Side-chain swaps in a nanobody against a LytTR family regulator

The target was a LytTR family transcriptional regulator from Bacteroidota, possibly a single domain of it.

Target sequence: MKVFEDDILYIESLKDYVRIHTSKRIFVTKFQIGEIEKILTQEDFIRIHKSYIVNSNMITSYNAQEIEIDDISLPLGRSYKIIVERKLKG

Starting nanobody, numbered sequentially like the target: QVQLQESGGGLVQAGGSLRLSCAASGNTLLIDQLGWYRQAPGKERELVASITYLGRKNYADSVKGRFTISRDNAKNTVYLQMNSLKPEDTAVYYCAAEIAMIEDPRPGELEYKTYWGQGTQVTVSS

This is the structural model for those sequences.
Amino acid sequence: MKVFEDDILYIESLKDYVRIHTSKRIFVTKFQIGEIEKILTQEDFIRIHKSYIVNSNMITSYNAQEIEIDDISLPLGRSYKIIVERKLKG
Amino acid sequence: QVQLQESGGGLVQAGGSLRLSCAASGNTLLIDQLGWYRQAPGKERELVASITYLGRKNYADSVKGRFTISRDNAKNTVYLQMNSLKPEDTAVYYCAAEIAMIEDPRPGELEYKTYWGQGTQVTVSS
């Protein structure tokens, strides 16, 4: 079974692993989040924090400090704010 | 590496109830799915119930309506409430934890790793 990028909600970096959260289940990998970022093919994936990549199609709300996907709040990193604002506004 | 420890098995009369518990330790943040399997003598191990990290539950047809699986992610523990027990439910019950590992995200190659507990005997007398 393969992970389809359209199913991904967000990606989370842990100390030794990266967790990939999908609509159905989680997957883990030893690849670093920066490596995963380069491999993702869809332009909709946005690095929002040193530890998080989000699928912008799944964002339900956001503000200056956080991005929400459904009921899950993820931090928006300070150094990522300008880049994320540019990508979300087009 | 994940370790699993079952408890709650025993002898019960038909119609009775038991609650199994399984505590997971080790790399528990990697676990996608927890579940219960059972194996009667001379038979293959079969899935009884499973629950994903997001709470999706799956049951074997033979236990639907009688067994309930639940999961406490904070305690890394999975439970199996077994009601209306029948002699055919007699088996060793095994806790299982499944991790879905992506070895190469470009082609999406998956490796599933399953960890097993040592099992707990459930015996249902008539």

All structures and effects described here were computed, and none was measured by experiment.

The first variant combined Leu54Asn, Ala100Pro and Arg106Asn in the nanobody. Leu54 in CDR2 had grazed target Thr22, Ser23 and Lys24. In CDR3, Ala100 had rested on target Phe27 and shared a backbone hydrogen bond with Val28, while Arg106 lay against target Ile39. Binding was predicted to weaken sharply, and no reliable pose emerged. Proline lacks an amide hydrogen and may have disrupted the backbone pairing, although its effect was not isolated.

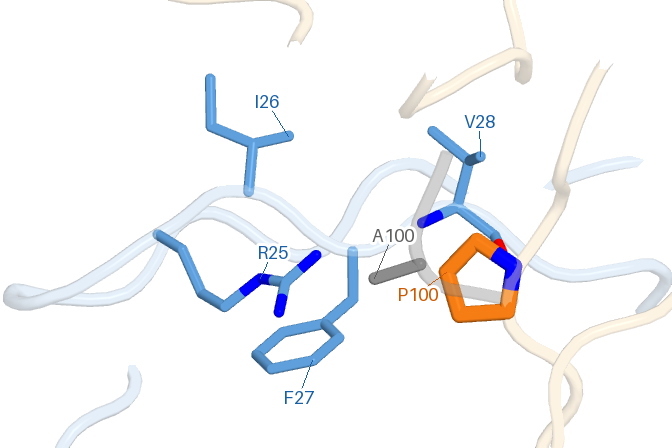
Ala100Pro beside target Arg25, Ile26, Phe27 and Val28, with the old side chain gray, the new one orange and target residues blue. The close-ups each come from a single predicted structure, whose polar contacts are dashed; the text goes by what most predictions agree on, which may be fewer bonds.

Glu109Arg changed a CDR3 residue that had no lasting contact with the target. The swap was predicted to strengthen binding, and this variant became the parent sequence, the basis for further swaps. Arginine made no steady contact either. Elsewhere, binder Ile102 gained packing with target Phe4, and binder Asp32 lost its packing with target Ile26. These shifts did not clearly explain the gain.

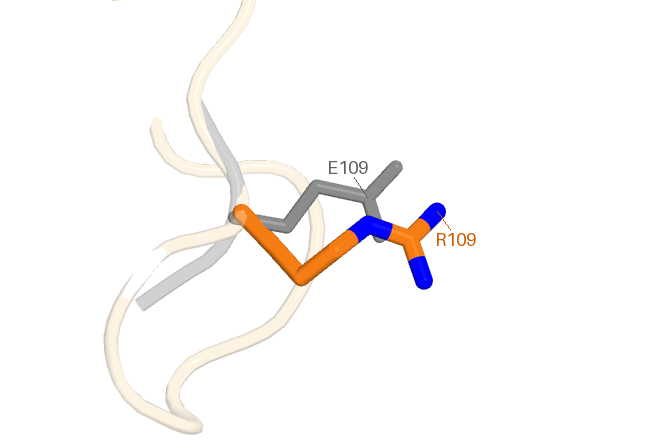
Glu109Arg, with no target residue near enough to draw.

Lys57Pro altered a CDR2 position that also lacked a steady partner. Predicted binding stayed about level, so the parent sequence was kept. Proline likewise stayed off the target, suggesting that this side chain mattered little to the interface.

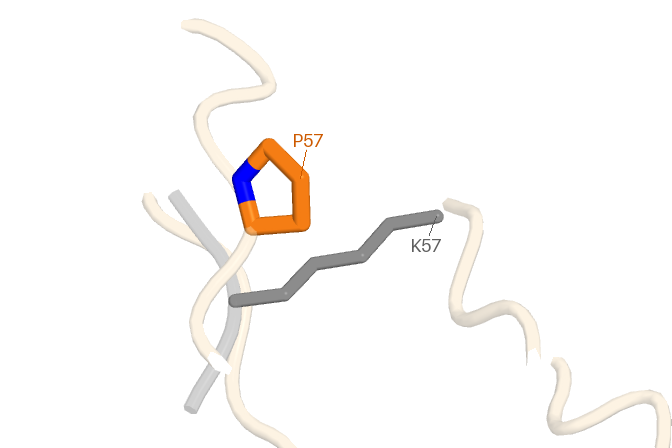
Lys57Pro, with no target residue within drawing range.

Next came Leu30Tyr, Arg106Leu and Tyr112His. Leu30 in CDR1 had nestled against target Tyr17 and Val28, while Arg106 and Tyr112 only brushed target Met1 and Arg25, respectively. Together the swaps were predicted to weaken binding greatly, and the nanobody could not be placed with confidence. Tyrosine may have fitted poorly in the leucine's space, but either other swap could have contributed.

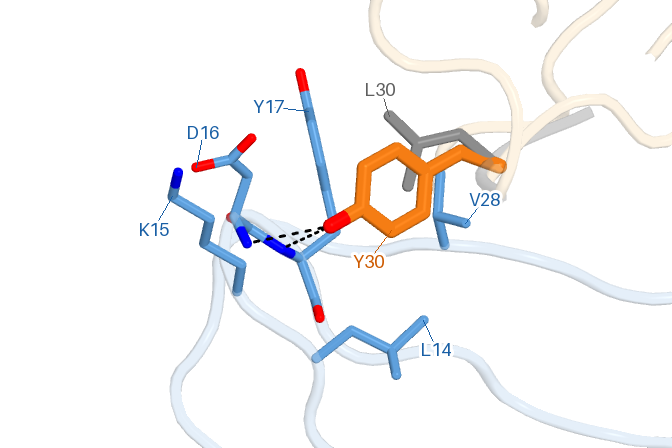
Leu30Tyr near target Leu14, Tyr17 and Val28.

Another variant carried Leu29Phe, Asp32Tyr and Leu54Ile. Leu29 had touched target Leu14 and hydrogen-bonded through its backbone to target Arg19. Asp32 had formed a salt bridge with target Arg25 and a hydrogen bond to the backbone of target Ile26, and Leu54 had made only glancing contacts. Much weaker binding was predicted, with no dependable pose. Replacing the small, polar aspartate with a bulky ring was one plausible cause.

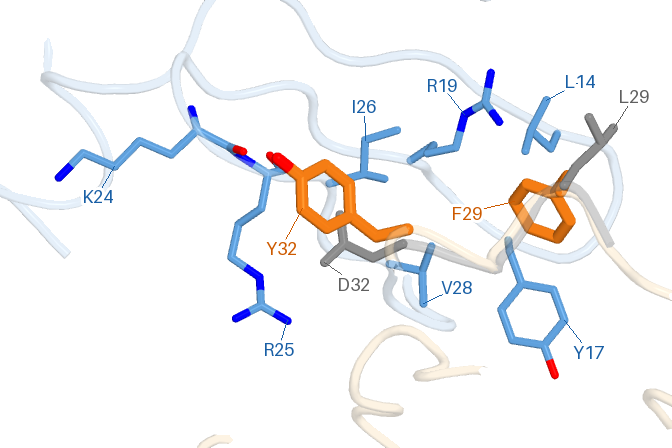
Leu29Phe and Asp32Tyr laid onto the parent sequence's pose, near target Leu14, Arg19, Arg25 and Ile26.

Tyr53Arg replaced a CDR2 ring that lay against target Ile26. This swap alone was predicted to weaken binding severely, leaving no trustworthy model of the complex. The ring probably gave the isoleucine a nonpolar surface that a flexible, charged arginine could not match.

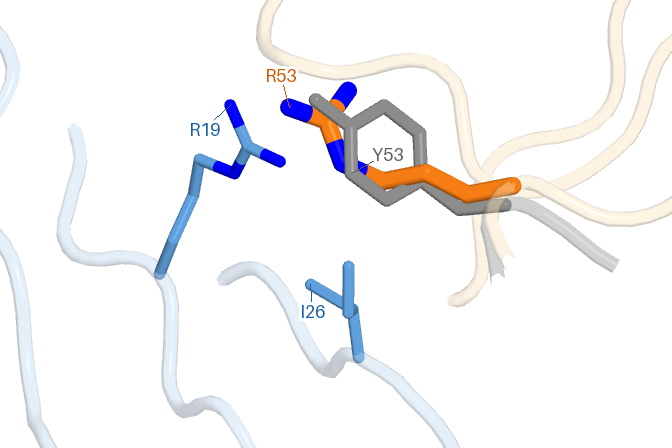
Tyr53Arg beside target Arg19 and Ile26.

Ala100Val, Met101Phe and Pro107Ser were made together in CDR3. Ala100 had sat on target Phe27, Met101 had touched target Tyr17, Val28 and Thr29, and Pro107 had skimmed target Met1. The combination was predicted to strengthen binding greatly and became the parent sequence. Val100 kept the Phe27 contact and the backbone bond to Val28, Phe101 met Tyr17 and Val28, and Ser107 had no steady partner. Binder Pro105 also reached target Ile36. Valine favors an extended backbone and phenylalanine offers a rigid nonpolar face, so both may have suited this target strand, but no single swap could be credited.

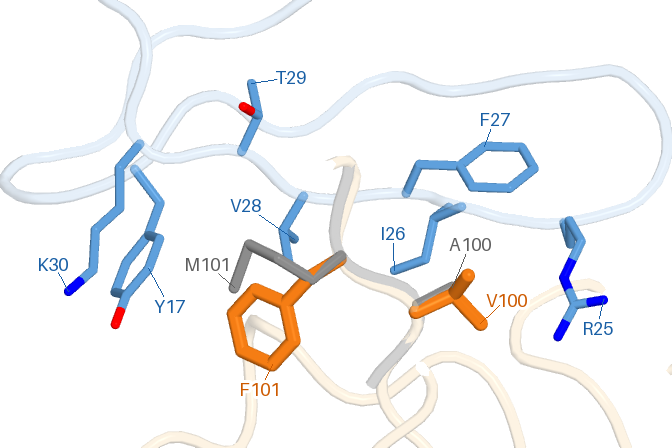
Ala100Val and Met101Phe with target Tyr17 and the stretch from Arg25 to Lys30.

The following variant introduced Leu30Arg, Val100Phe and Phe101Leu. Leu30 and Phe101 had both contacted target Tyr17 and Val28, and Val100 had contacted target Phe27. Predicted binding fell steeply. Arg30 kept the leucine's partners and hydrogen-bonded to Tyr17, and Phe100 reached target Arg25, but Leu101 lost Tyr17. Binder Ile102 also traded target Phe4 for Val3. The added contacts apparently could not make up for disturbed nonpolar packing.

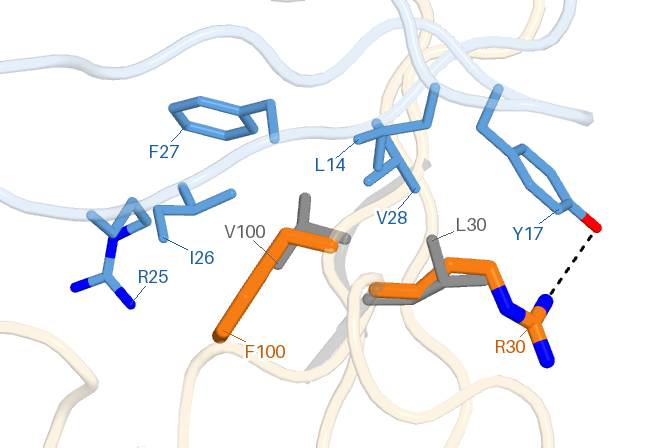
Val100Phe and Leu30Arg near target Tyr17, Arg25, Phe27 and Val28.

Leu30Val shortened the side chain lying against target Tyr17 and Val28. It was predicted to weaken binding. Valine still touched both residues, so no lost partner explained the result, though leucine's longer reach may have given a snugger fit.

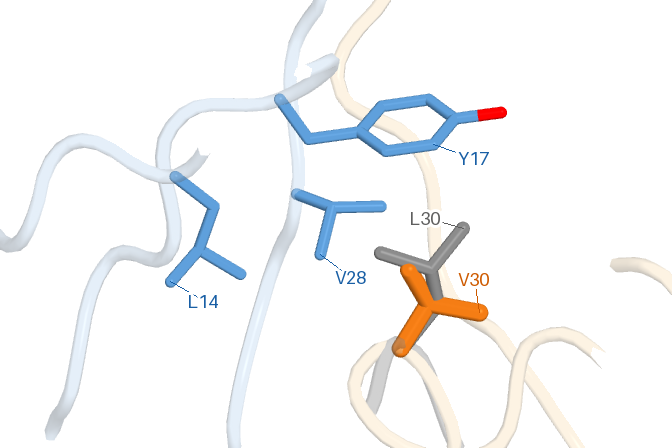
Leu30Val beside target Leu14, Tyr17 and Val28.

Tyr112Arg changed a CDR3 residue that only grazed target Arg25. The prediction was essentially unchanged, and the swap was not kept. The new arginine put a positive charge near that of Arg25, perhaps tolerated because flexible side chains at the rim of an interface can turn toward water.

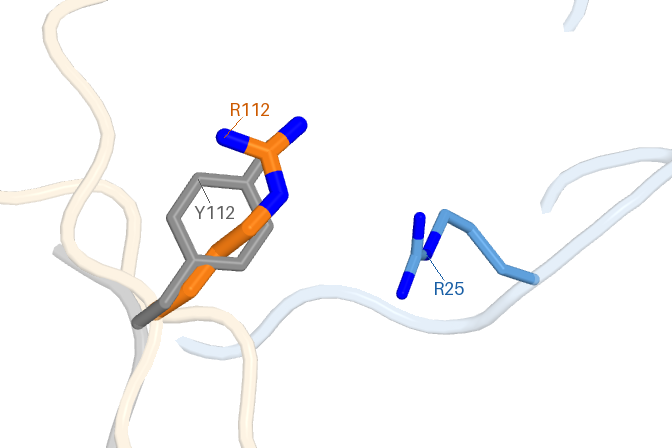
Tyr112Arg next to target Arg25.

Asp32Asn removed the charge from a residue that touched target Arg25 and Ile26 and formed a salt bridge with the former. Binding was predicted to hold steady, and the parent sequence stood. Asparagine lost the salt bridge and the Ile26 packing, yet still lay against Arg25 and hydrogen-bonded to the Ile26 backbone. That hydrogen bond may therefore have mattered more than the charge.

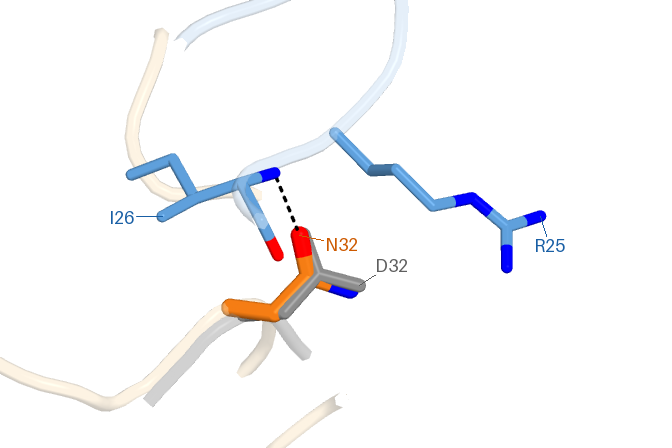
Asp32Asn beside target Arg25 and Ile26.

Asp32Tyr was then combined with Val100Ser and Leu110Gly. Asp32 had engaged target Arg25 and Ile26, while Val100 and Leu110 both leaned on target Phe27. The variant was predicted to weaken binding considerably. Tyr32 kept the packing but neither polar bond, Ser100 added a hydrogen bond to Arg25, and Gly110 left Phe27 for a backbone bond to target Met1. Binder Phe101 and Ile102 lost target Tyr17 and Phe4, respectively. New hydrogen bonds seemed a poor exchange for the original bonds and nonpolar cover.

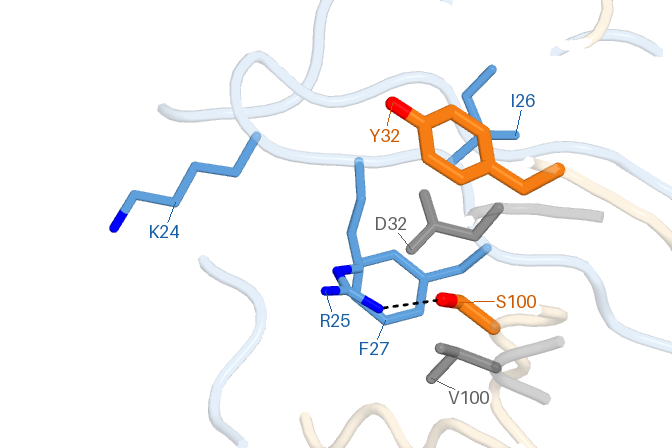
Val100Ser and Asp32Tyr along target Lys24, Arg25, Ile26 and Phe27.

Gln33Asp, Val100Met and Pro105Leu formed the next variant. Gln33 in CDR1 had brushed target Arg25, Val100 had touched target Phe27, and Pro105 had sat among target Met1, Phe31, Ile36 and Ile39. A large loss of binding was predicted. Asp33 gained a salt bridge to Arg25, Met100 kept the valine's contacts, and Leu105 lost only Met1. The contacts explained little, but losing proline's rigidity may have loosened the loop.

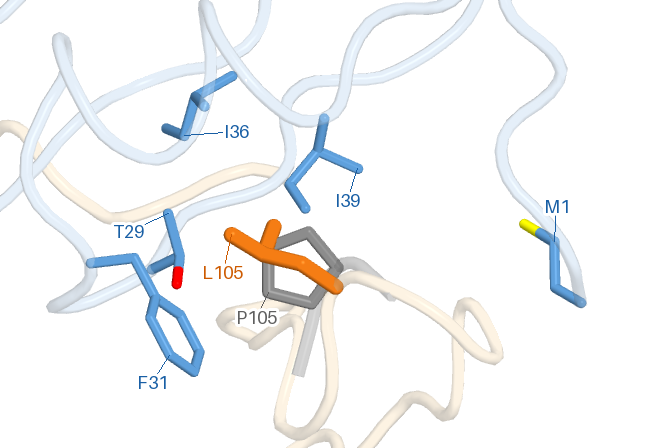
Pro105Leu among target Met1, Phe31, Ile36 and Ile39.

A further variant joined Leu30Tyr, Asp32Thr and Ile102Thr. Leu30 had touched target Tyr17 and Val28, Asp32 had bonded to target Arg25 and Ile26, and Ile102 had lain against target Phe4 and Phe27. Modelled binding weakened markedly, and the pose shifted. Tyr30 lost Val28, Thr32 made neither of the aspartate's polar bonds, and Thr102 lost Phe4 while keeping its backbone bonds. Binder Tyr53 and Leu54 found new partners, which apparently did not offset these losses.

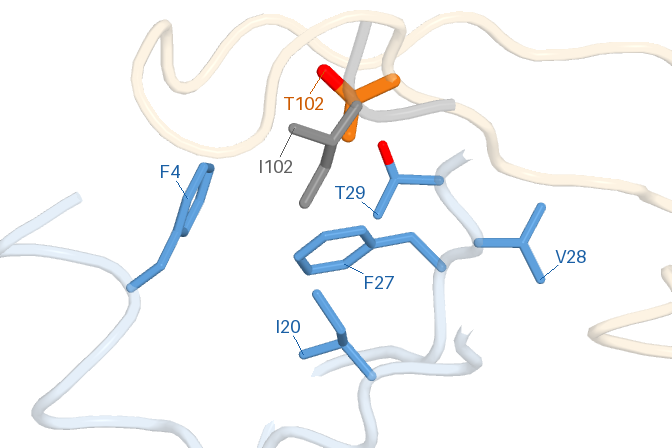
Ile102Thr near target Phe4, Phe27, Val28 and Thr29.

Glu98Tyr, Ile99Tyr and Val100Trp placed consecutive aromatic residues in CDR3. Glu98 had formed a salt bridge with target Arg25, Ile99 had skimmed target Val28, and Val100 had rested on target Phe27. These swaps were predicted to weaken binding substantially. Tyr99 settled against Val28 and Trp100 reached Arg25, but Tyr98 had no steady contact, and binder Asp32 lost its salt bridge too. Crowding Arg25 while removing both of its acidic partners was a possible cause.

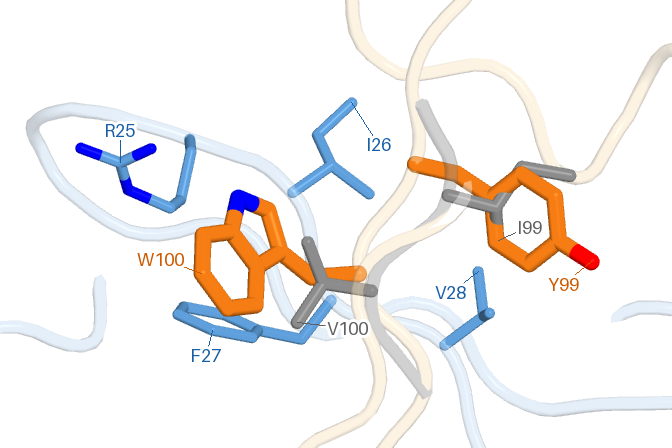
Val100Trp and Ile99Tyr along target Arg25, Ile26, Phe27 and Val28.

Leu29Tyr altered a CDR1 residue whose only steady contact in the parent sequence was a backbone hydrogen bond to target Arg19. Predicted binding hardly moved, and leucine was retained. Tyrosine preserved that bond and added packing with target Leu14, Lys15 and Tyr17, suggesting that covering this patch was worth little.

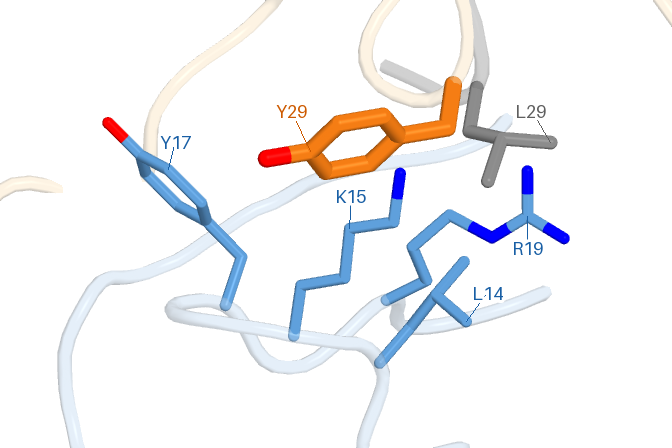
Leu29Tyr beside target Leu14, Lys15, Tyr17 and Arg19.

Leu29Met replaced the same leucine, with its backbone bond to target Arg19. It was predicted neither to strengthen nor to weaken binding appreciably, and was not carried forward. Methionine kept the bond and touched target Leu14, consistent with a position that contributed mainly through its backbone.

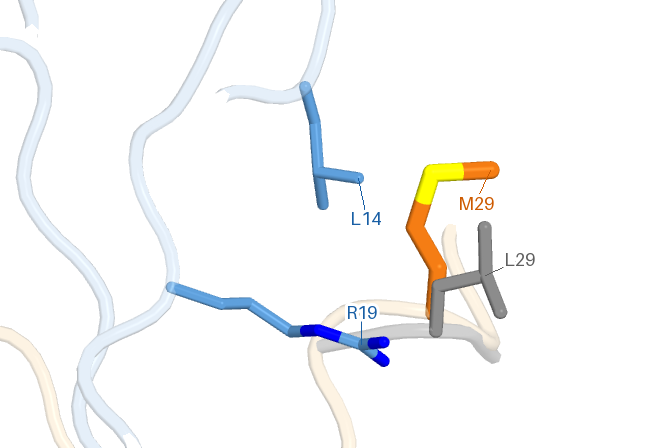
Leu29Met beside target Leu14 and Arg19.

Pro105Gly removed the CDR3 ring that sat among target Met1, Phe31, Ile36 and Ile39. Binding was predicted to weaken greatly. Glycine kept only a faint contact with Phe31, and binder Ile102 lost target Phe4. Proline probably both filled this nonpolar patch and held the loop in shape, which would also fit the result for the variant containing Leu105.

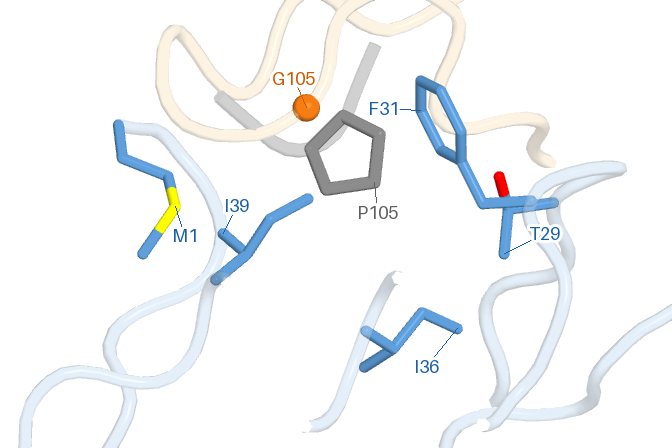
Pro105Gly among target Met1, Phe31, Ile36 and Ile39.

The best design overall carried Glu109Arg together with Ala100Val, Met101Phe and Pro107Ser. It was predicted to bind far more strongly than the starting nanobody, with moderate confidence in its modelled interface.

Final sequence: QVQLQESGGGLVQAGGSLRLSCAASGNTLLIDQLGWYRQAPGKERELVASITYLGRKNYADSVKGRFTISRDNAKNTVYLQMNSLKPEDTAVYYCAAEIVFIEDPRSGRLEYKTYWGQGTQVTVSS

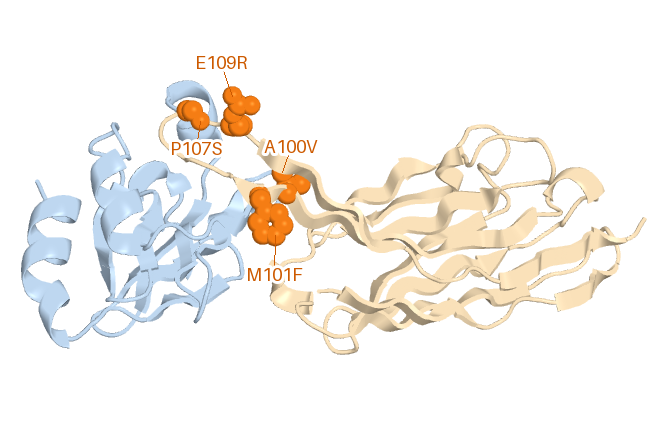
The whole final complex, with the target pale blue, the binder pale orange and side chains that differ from the start as orange spheres.

The predictions favored a binder whose CDR3 paired its backbone with target Val28 through positions 100 and 102 and covered the surrounding nonpolar surface. That meant Val100 and Leu110 on target Phe27, Phe101 on target Tyr17 and Val28, Ile102 on target Phe4 and Phe27, and a rigid Pro105 against target Phe31, Ile36 and Ile39. Outside CDR3, they favored leucine at 30, tyrosine at 53 and a small hydrogen-bonding residue, aspartate or asparagine, at 32. Single swaps supported those three choices, along with Pro105 and the unexplained preference for Arg109. The other preferences, including an acidic Glu98 beside target Arg25, rested on combined swaps.

Binder positions 29, 57 and 112 tolerated the single swaps tried without predicted gain. The predictions argued against shortening Leu30, putting arginine at 53 or removing Pro105 and, less certainly, against tyrosine at 30 or 32 and proline, serine or large side chains at 100. They generally favored preserving the close nonpolar fit over adding contacts around it.